Antibody Fv variants against a Bradyrhizobium TIGR02449 family protein

The target is a TIGR02449 family protein from Bradyrhizobium.

Target sequence: MDEFVMLLAELDRCKAEFQHLQNELNLANGAGPTDRAALQDAARRMSGIAARLEAVMRAISKGTESGVH

Starting Fv, numbered sequentially along each chain: VH: QVQLQQSGPRLVRPSQTLSLTCAISGDSITSSNTIWSWIRQSPSRGLEWLGRTGPKLEGLDDYAVSVKSRITVNPDTSRNQFTLQLNSVTPEDTALYYCAREALARRSHTVYFDYWGQGTLVTVSS VL: QSALTQPASVSGSPGQSITISCTGTSSDAGYYRYVSWYQQHPDKAPKVLLYEVSKRPSGVSSRFSGSKSGNTASLTISGLQAEDQADYHCSSDGRYFTVVFGGGTKLTVL

All structures are computed, and the effect of each change is inferred from the predicted interface rather than measured.

1. Light F97Q is predicted to diminish binding relative to the starting design, which remains the incumbent. In CDR-L3, light F97 rests against target R13, C14, E17 and R52. The glutamine candidate cannot be placed reliably on the target, so its contacts are unknown. A flexible amide probably substitutes poorly for a ring that covers the nonpolar parts of these side chains.

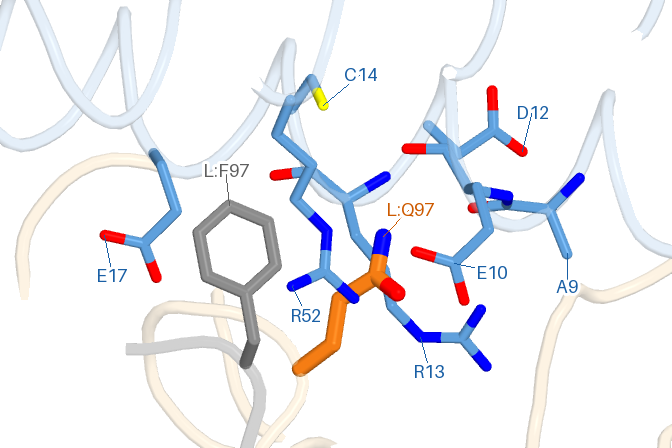
Light F97Q overlaid on the earlier pose near target R13, C14, E17 and R52, with the old side chain gray, the new one orange and target residues blue. Each close-up shows one of several predicted models, with close polar atoms joined by dashes; a bond that most other predictions lack is treated as absent in the text.

2. With heavy H109F, the modelled interaction gets weaker. The CDR-H3 histidine lies against target L8, A9 and D12 and forms a hydrogen bond with D12. Phenylalanine keeps a flat ring but has no side-chain donor for that bond. This may account for the loss, although the candidate yields no dependable pose to confirm it.

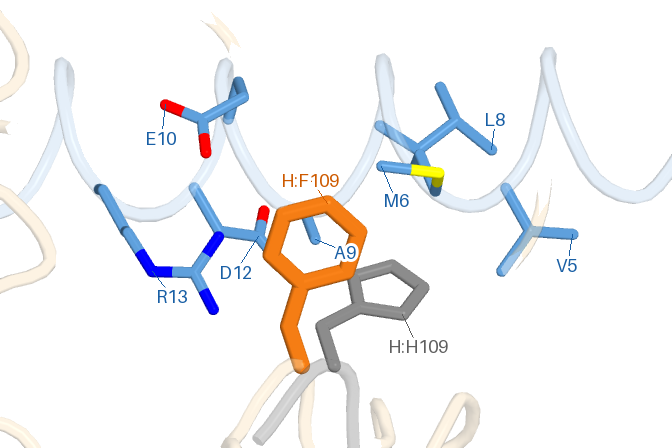
Heavy H109F overlaid on the earlier pose near target L8, A9 and D12.

3. Light F97V decreases predicted affinity. The binding geometry becomes uncertain, leaving no contacts to compare with those of the phenylalanine. Valine is nonpolar but short and branched, and it probably cannot span the surface from target R13 to R52. Hydrophobic character alone seems insufficient here.

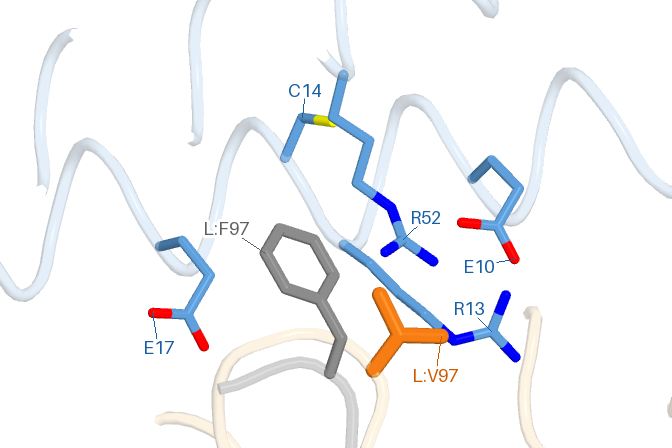
Light F97V overlaid on the earlier pose near target R13, C14, E17 and R52.

4. Heavy L104I leaves predicted affinity about the same, and the incumbent keeps leucine. Both isomers sit against target V5, M6 and A9 from CDR-H3, suggesting that this nonpolar patch accepts either branching pattern. A new backbone hydrogen bond between light S27 and target H20 brings no evident benefit.

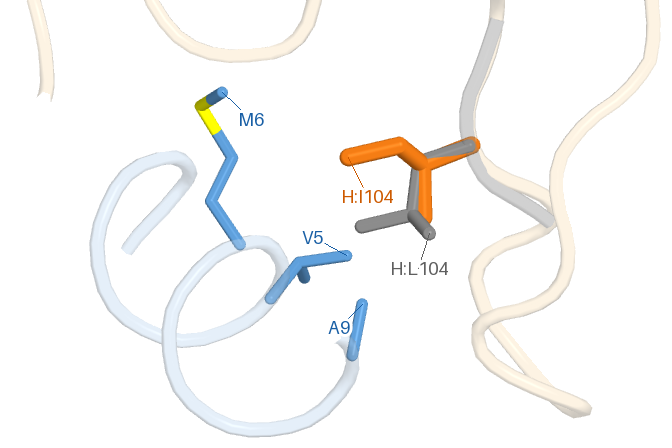
Heavy L104I beside target V5, M6 and A9, with the earlier binder overlaid on the new pose.

5. Heavy H109I is predicted to diminish binding and is not kept. No trustworthy pose emerges for this candidate. Like phenylalanine, isoleucine cannot reproduce the histidine's hydrogen bond to target D12, so the two results together suggest that this position needs a polar group as well as bulk.

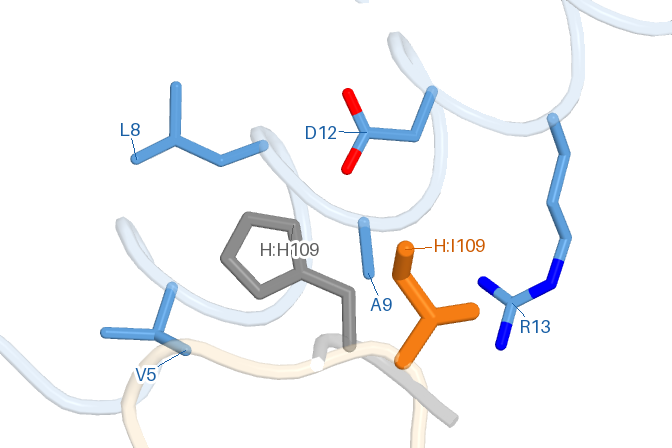
Heavy H109I overlaid on the earlier pose near target L8, A9 and D12.

6. With heavy G54F, the modelled interaction gets stronger, and this candidate becomes the incumbent. The CDR-H2 glycine has no consistent target partner, whereas the phenylalanine lies against target E10, and the pose shifts. Heavy S32 now meets target D2, while heavy E58 gains a backbone hydrogen bond with target R58 and a salt bridge with target K62. Heavy I35 and L104 lose contact with target M6, as does light Y31 with target A16. The gain may come from the ring filling empty space, from the repositioning, or from both.

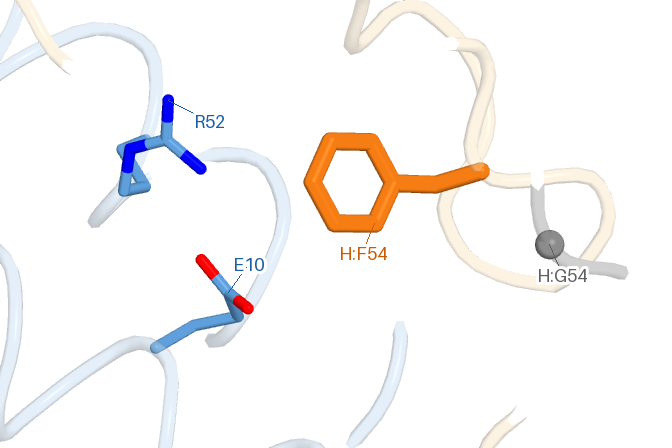
Heavy G54F with target E10 and R52.

7. Heavy N33Y has little effect on predicted binding and is not carried forward. The CDR-H1 asparagine touches target D2, and tyrosine extends that contact to target V5. Covering more surface near the target's N-terminus appears to add little.

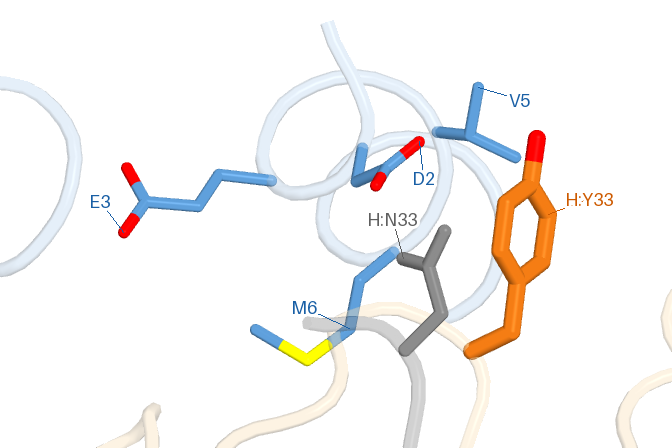
Heavy N33Y with target D2, E3, V5 and M6.

8. For light F97W, predicted affinity decreases, so phenylalanine stays. In the incumbent, its ring contacts target R13, C14, E17, G48, I49 and R52, and tryptophan retains all but R13. Among other rearrangements, heavy R52 approaches the similarly charged target R13, and heavy E58 loses its backbone hydrogen bond with target R58. New contacts from heavy F54 to target M6 and heavy K56 to target E3 do not compensate. The larger ring may fit this site less well and disturb its surroundings.

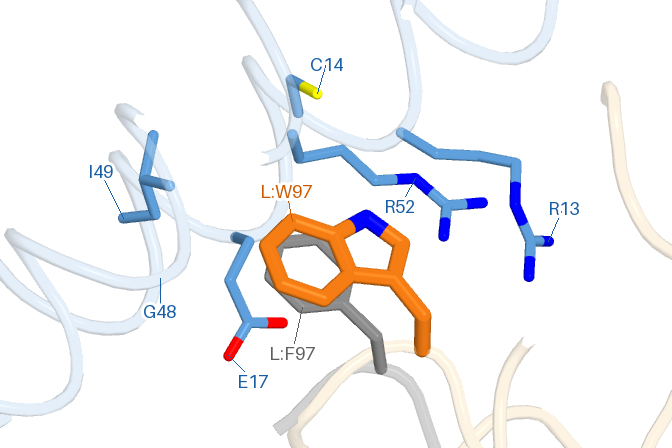
Light F97W with target R13, C14, E17, G48, I49 and R52.

9. Heavy V111Y is predicted to boost binding and joins heavy G54F in the incumbent. The CDR-H3 valine only grazes target R13, and tyrosine only brushes target M6 and E10, so direct contacts do not readily explain the gain. Elsewhere, heavy K56 forms a salt bridge with target E3 and heavy L57 settles against target L7, although heavy S32 leaves target D2 and heavy R52 nears target R13. The larger side chain may act indirectly, by adjusting how CDR-H2 meets the target.

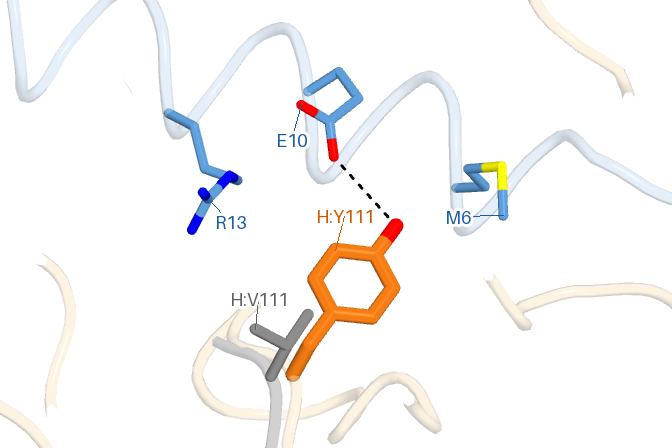
Heavy V111Y with target M6, E10 and R13.

10. Light Y96E increases predicted affinity, and the candidate replaces the incumbent. The CDR-L3 tyrosine forms hydrogen bonds with target D41 and R44 and lies along target R44 and R45. Glutamate gives up the D41 bond and makes a salt bridge with R44, while preserving the R45 contact and a backbone hydrogen bond with target E17. A negative charge plausibly suits these adjacent arginines better than a neutral ring does.

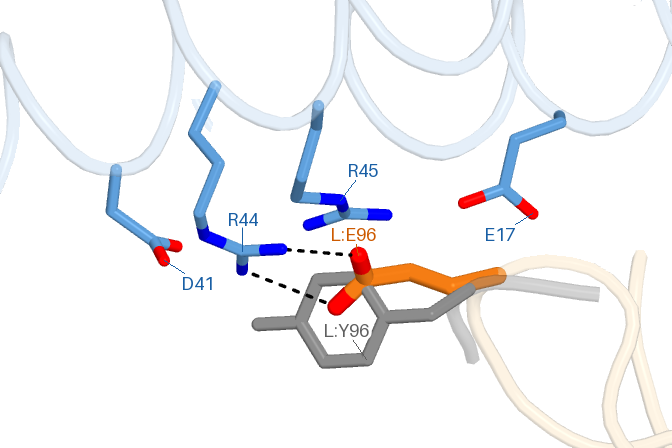
Light Y96E with target E17, D41, R44 and R45.

11. With heavy K56N, the modelled interaction is essentially unchanged, and lysine is retained. The CDR-H2 salt bridge to target E3 disappears, and asparagine makes only a glancing contact with target A59. Meanwhile, heavy R106 pairs with target D2, heavy I35 returns to target M6, and light Y31 loses its hydrogen bond to target E17. Either the E3 bridge contributes little or the new contacts offset its loss.

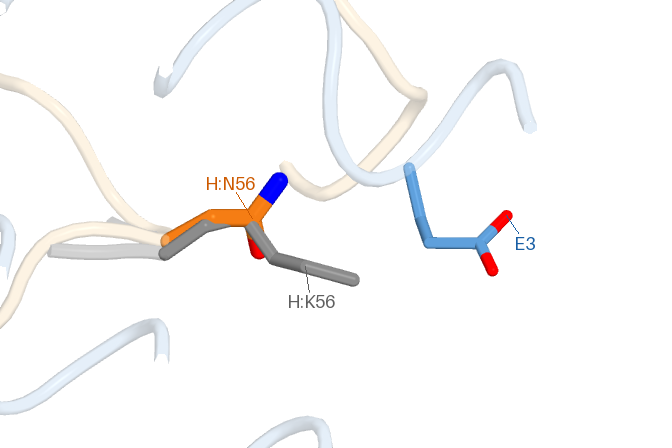
Heavy K56N with target E3.

12. Heavy R106P is predicted neither to boost nor to diminish binding appreciably, and the incumbent stands. The CDR-H3 arginine leans on target V5, which proline hardly reaches. Heavy N33 loses its hydrogen bond to the target M6 backbone, while heavy I35, L57 and L60 gain contacts with target M6, E3 and R52, respectively. The loop seems to accommodate proline's restricted backbone.

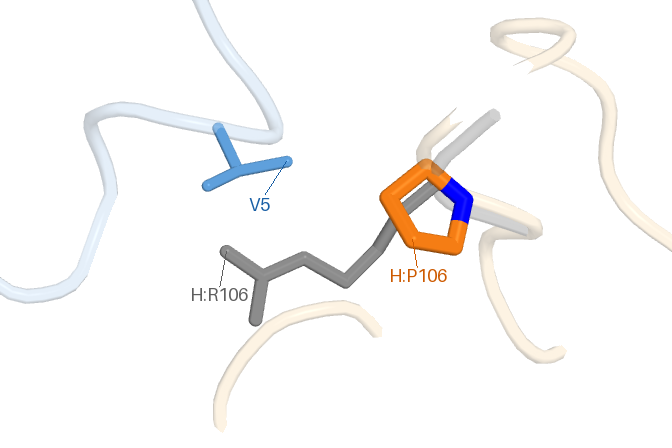
Heavy R106P with target V5.

13. After light D28K, predicted affinity holds roughly level, so the change is set aside. The CDR-L1 aspartate sits near target E24, another negative charge. Lysine removes that pairing and contacts target E24 and L27, though without a salt bridge. Light A29, Y31 and R95 gain contacts, but hydrogen bonds from heavy Y111 to target E10 and light Y31 to target E17 are lost, possibly cancelling any benefit.

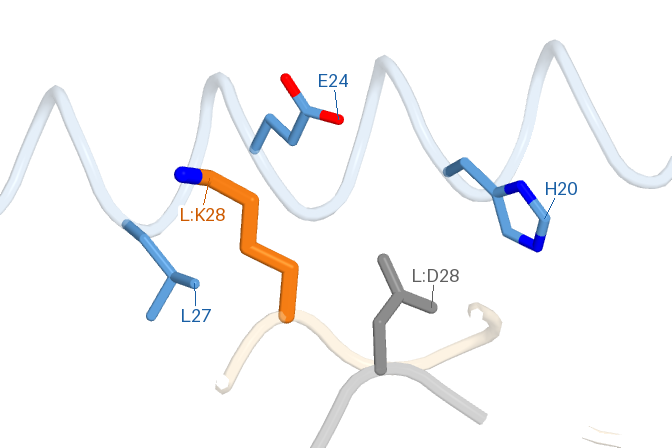
Light D28K with target H20, E24 and L27.

14. Heavy N33W makes no clear difference to predicted binding and is not adopted. In the incumbent, the asparagine forms a hydrogen bond with the backbone of target M6. Tryptophan trades this for contact with target D2, E3 and M6, and heavy Y111 comes to rest against target E10. As with tyrosine at heavy 33, added aromatic surface offers no net advantage.

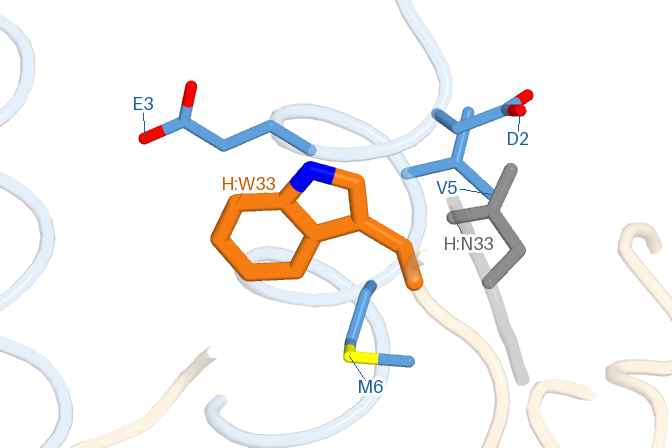
Heavy N33W with target D2, E3, V5 and M6.

15. The light R95K candidate has about the same predicted affinity as the incumbent, which keeps arginine. This CDR-L3 arginine forms a salt bridge with target E24 while lying near the positive target R45. Lysine loses the bridge and stays close to R45, suggesting that the link to E24 contributes little.

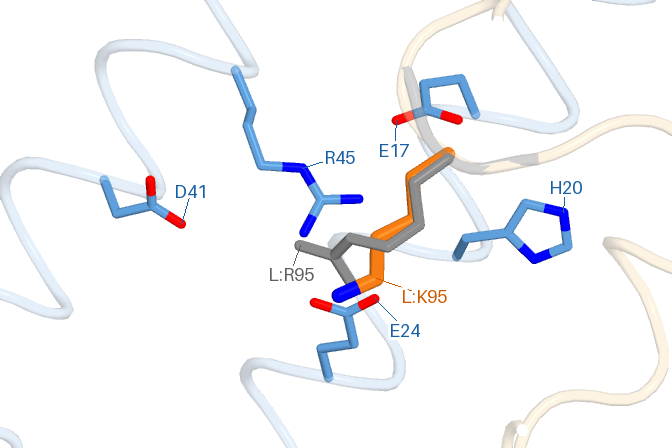
Light R95K with target E17, H20, E24, D41 and R45.

16. Heavy R106G leaves the modelled interaction about as strong as before and is not retained. Glycine gives up the contact with target V5 and finds no lasting replacement. Hydrogen bonds from heavy N33 and Y111 also disappear, as does the close approach of light D28 to target E24. Together with the proline result, this implies that the arginine side chain is dispensable.

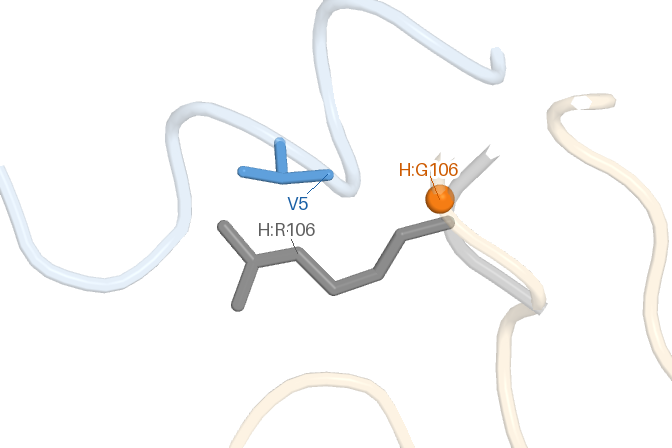
Heavy R106G with target V5.

17. With heavy E58Q, predicted affinity scarcely moves, and glutamate stays. Neutralizing this CDR-H2 residue removes its salt bridge to target K62 and leaves only faint contact with target A55 and R58, while heavy S32 regains target D2. The bridge may be worth little because water competes well for such charged groups.

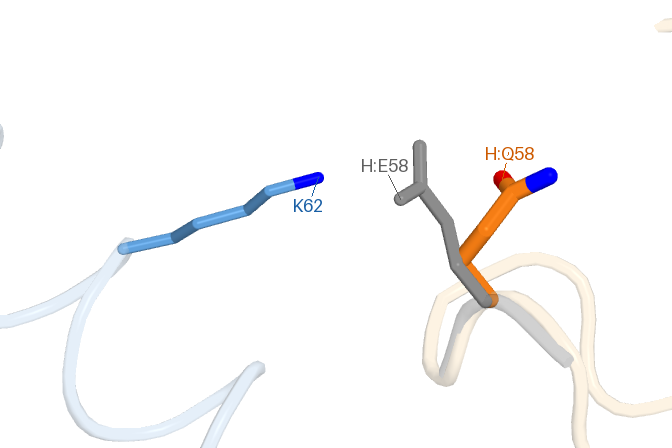
Heavy E58Q with target K62.

18. Heavy L60E is predicted to leave binding much as it is, and the incumbent is unchanged. The CDR-H2 leucine rests on target R52. Glutamate keeps that contact, adds a salt bridge and a backbone hydrogen bond to the same residue, and reaches target A55. However, the salt bridges from heavy K56 to target E3 and heavy E58 to target K62 are lost, so the local gain may be spent elsewhere in the loop.

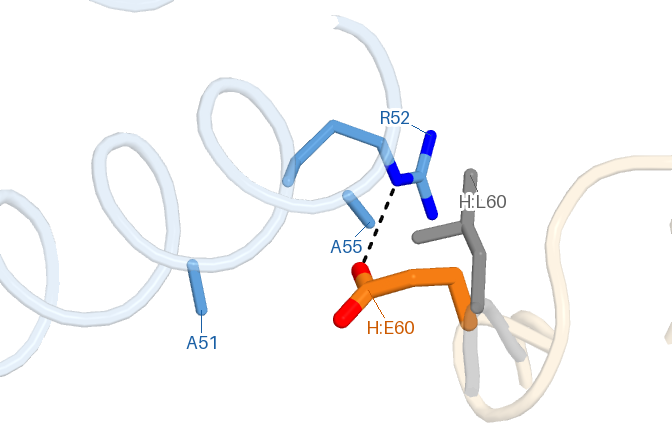
Heavy L60E with target A51, R52 and A55.

The best design of the series carries heavy G54F + heavy V111Y + light Y96E. Its modelled interaction is far stronger than that of the starting design, and its interface is predicted with moderate confidence.

Final Fv: VH: QVQLQQSGPRLVRPSQTLSLTCAISGDSITSSNTIWSWIRQSPSRGLEWLGRTFPKLEGLDDYAVSVKSRITVNPDTSRNQFTLQLNSVTPEDTALYYCAREALARRSHTYYFDYWGQGTLVTVSS VL: QSALTQPASVSGSPGQSITISCTGTSSDAGYYRYVSWYQQHPDKAPKVLLYEVSKRPSGVSSRFSGSKSGNTASLTISGLQAEDQADYHCSSDGREFTVVFGGGTKLTVL

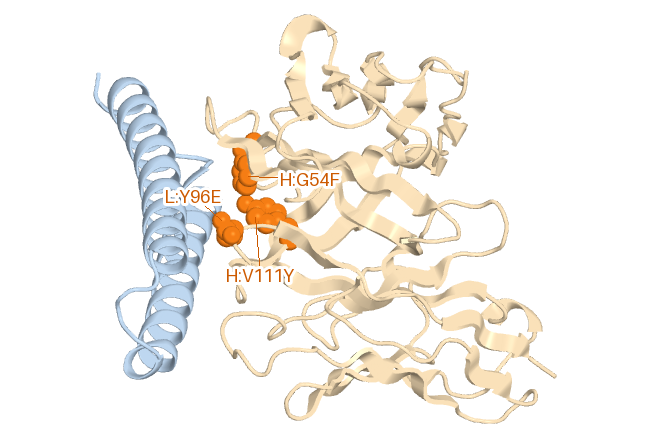
The whole final complex, with the target pale blue, the binder pale orange and the side chains that differ from the start as orange spheres.

Against this target, the predictions favor well-fitted rings along the helix from target L8 to E17, with a complementary charge beside it. Light 97 does best as phenylalanine, lying across target R13, C14, E17, I49 and R52. Heavy 109 does best as histidine, probably because it both covers target L8 and A9 and forms a hydrogen bond with target D12. Phenylalanine at heavy 54 and tyrosine at heavy 111, both near target E10, are preferred to the smaller starting residues, although their benefit may be partly indirect. At light 96, the favored residue is a glutamate facing target R44 and R45.

The predictions are more permissive elsewhere. Heavy 104 accepts leucine or isoleucine against the nonpolar patch of target V5, M6 and A9, and heavy 106 tolerates losing its side chain. Larger rings at heavy 33, a charge reversal at light 28 and a new salt bridge at heavy 60 bring no clear gain, while the bridges from heavy 56, heavy 58 and light 95 can each be given up singly. The changes to avoid, on these predictions, are nonpolar replacements for heavy H109 and polar, smaller or bulkier replacements for light F97.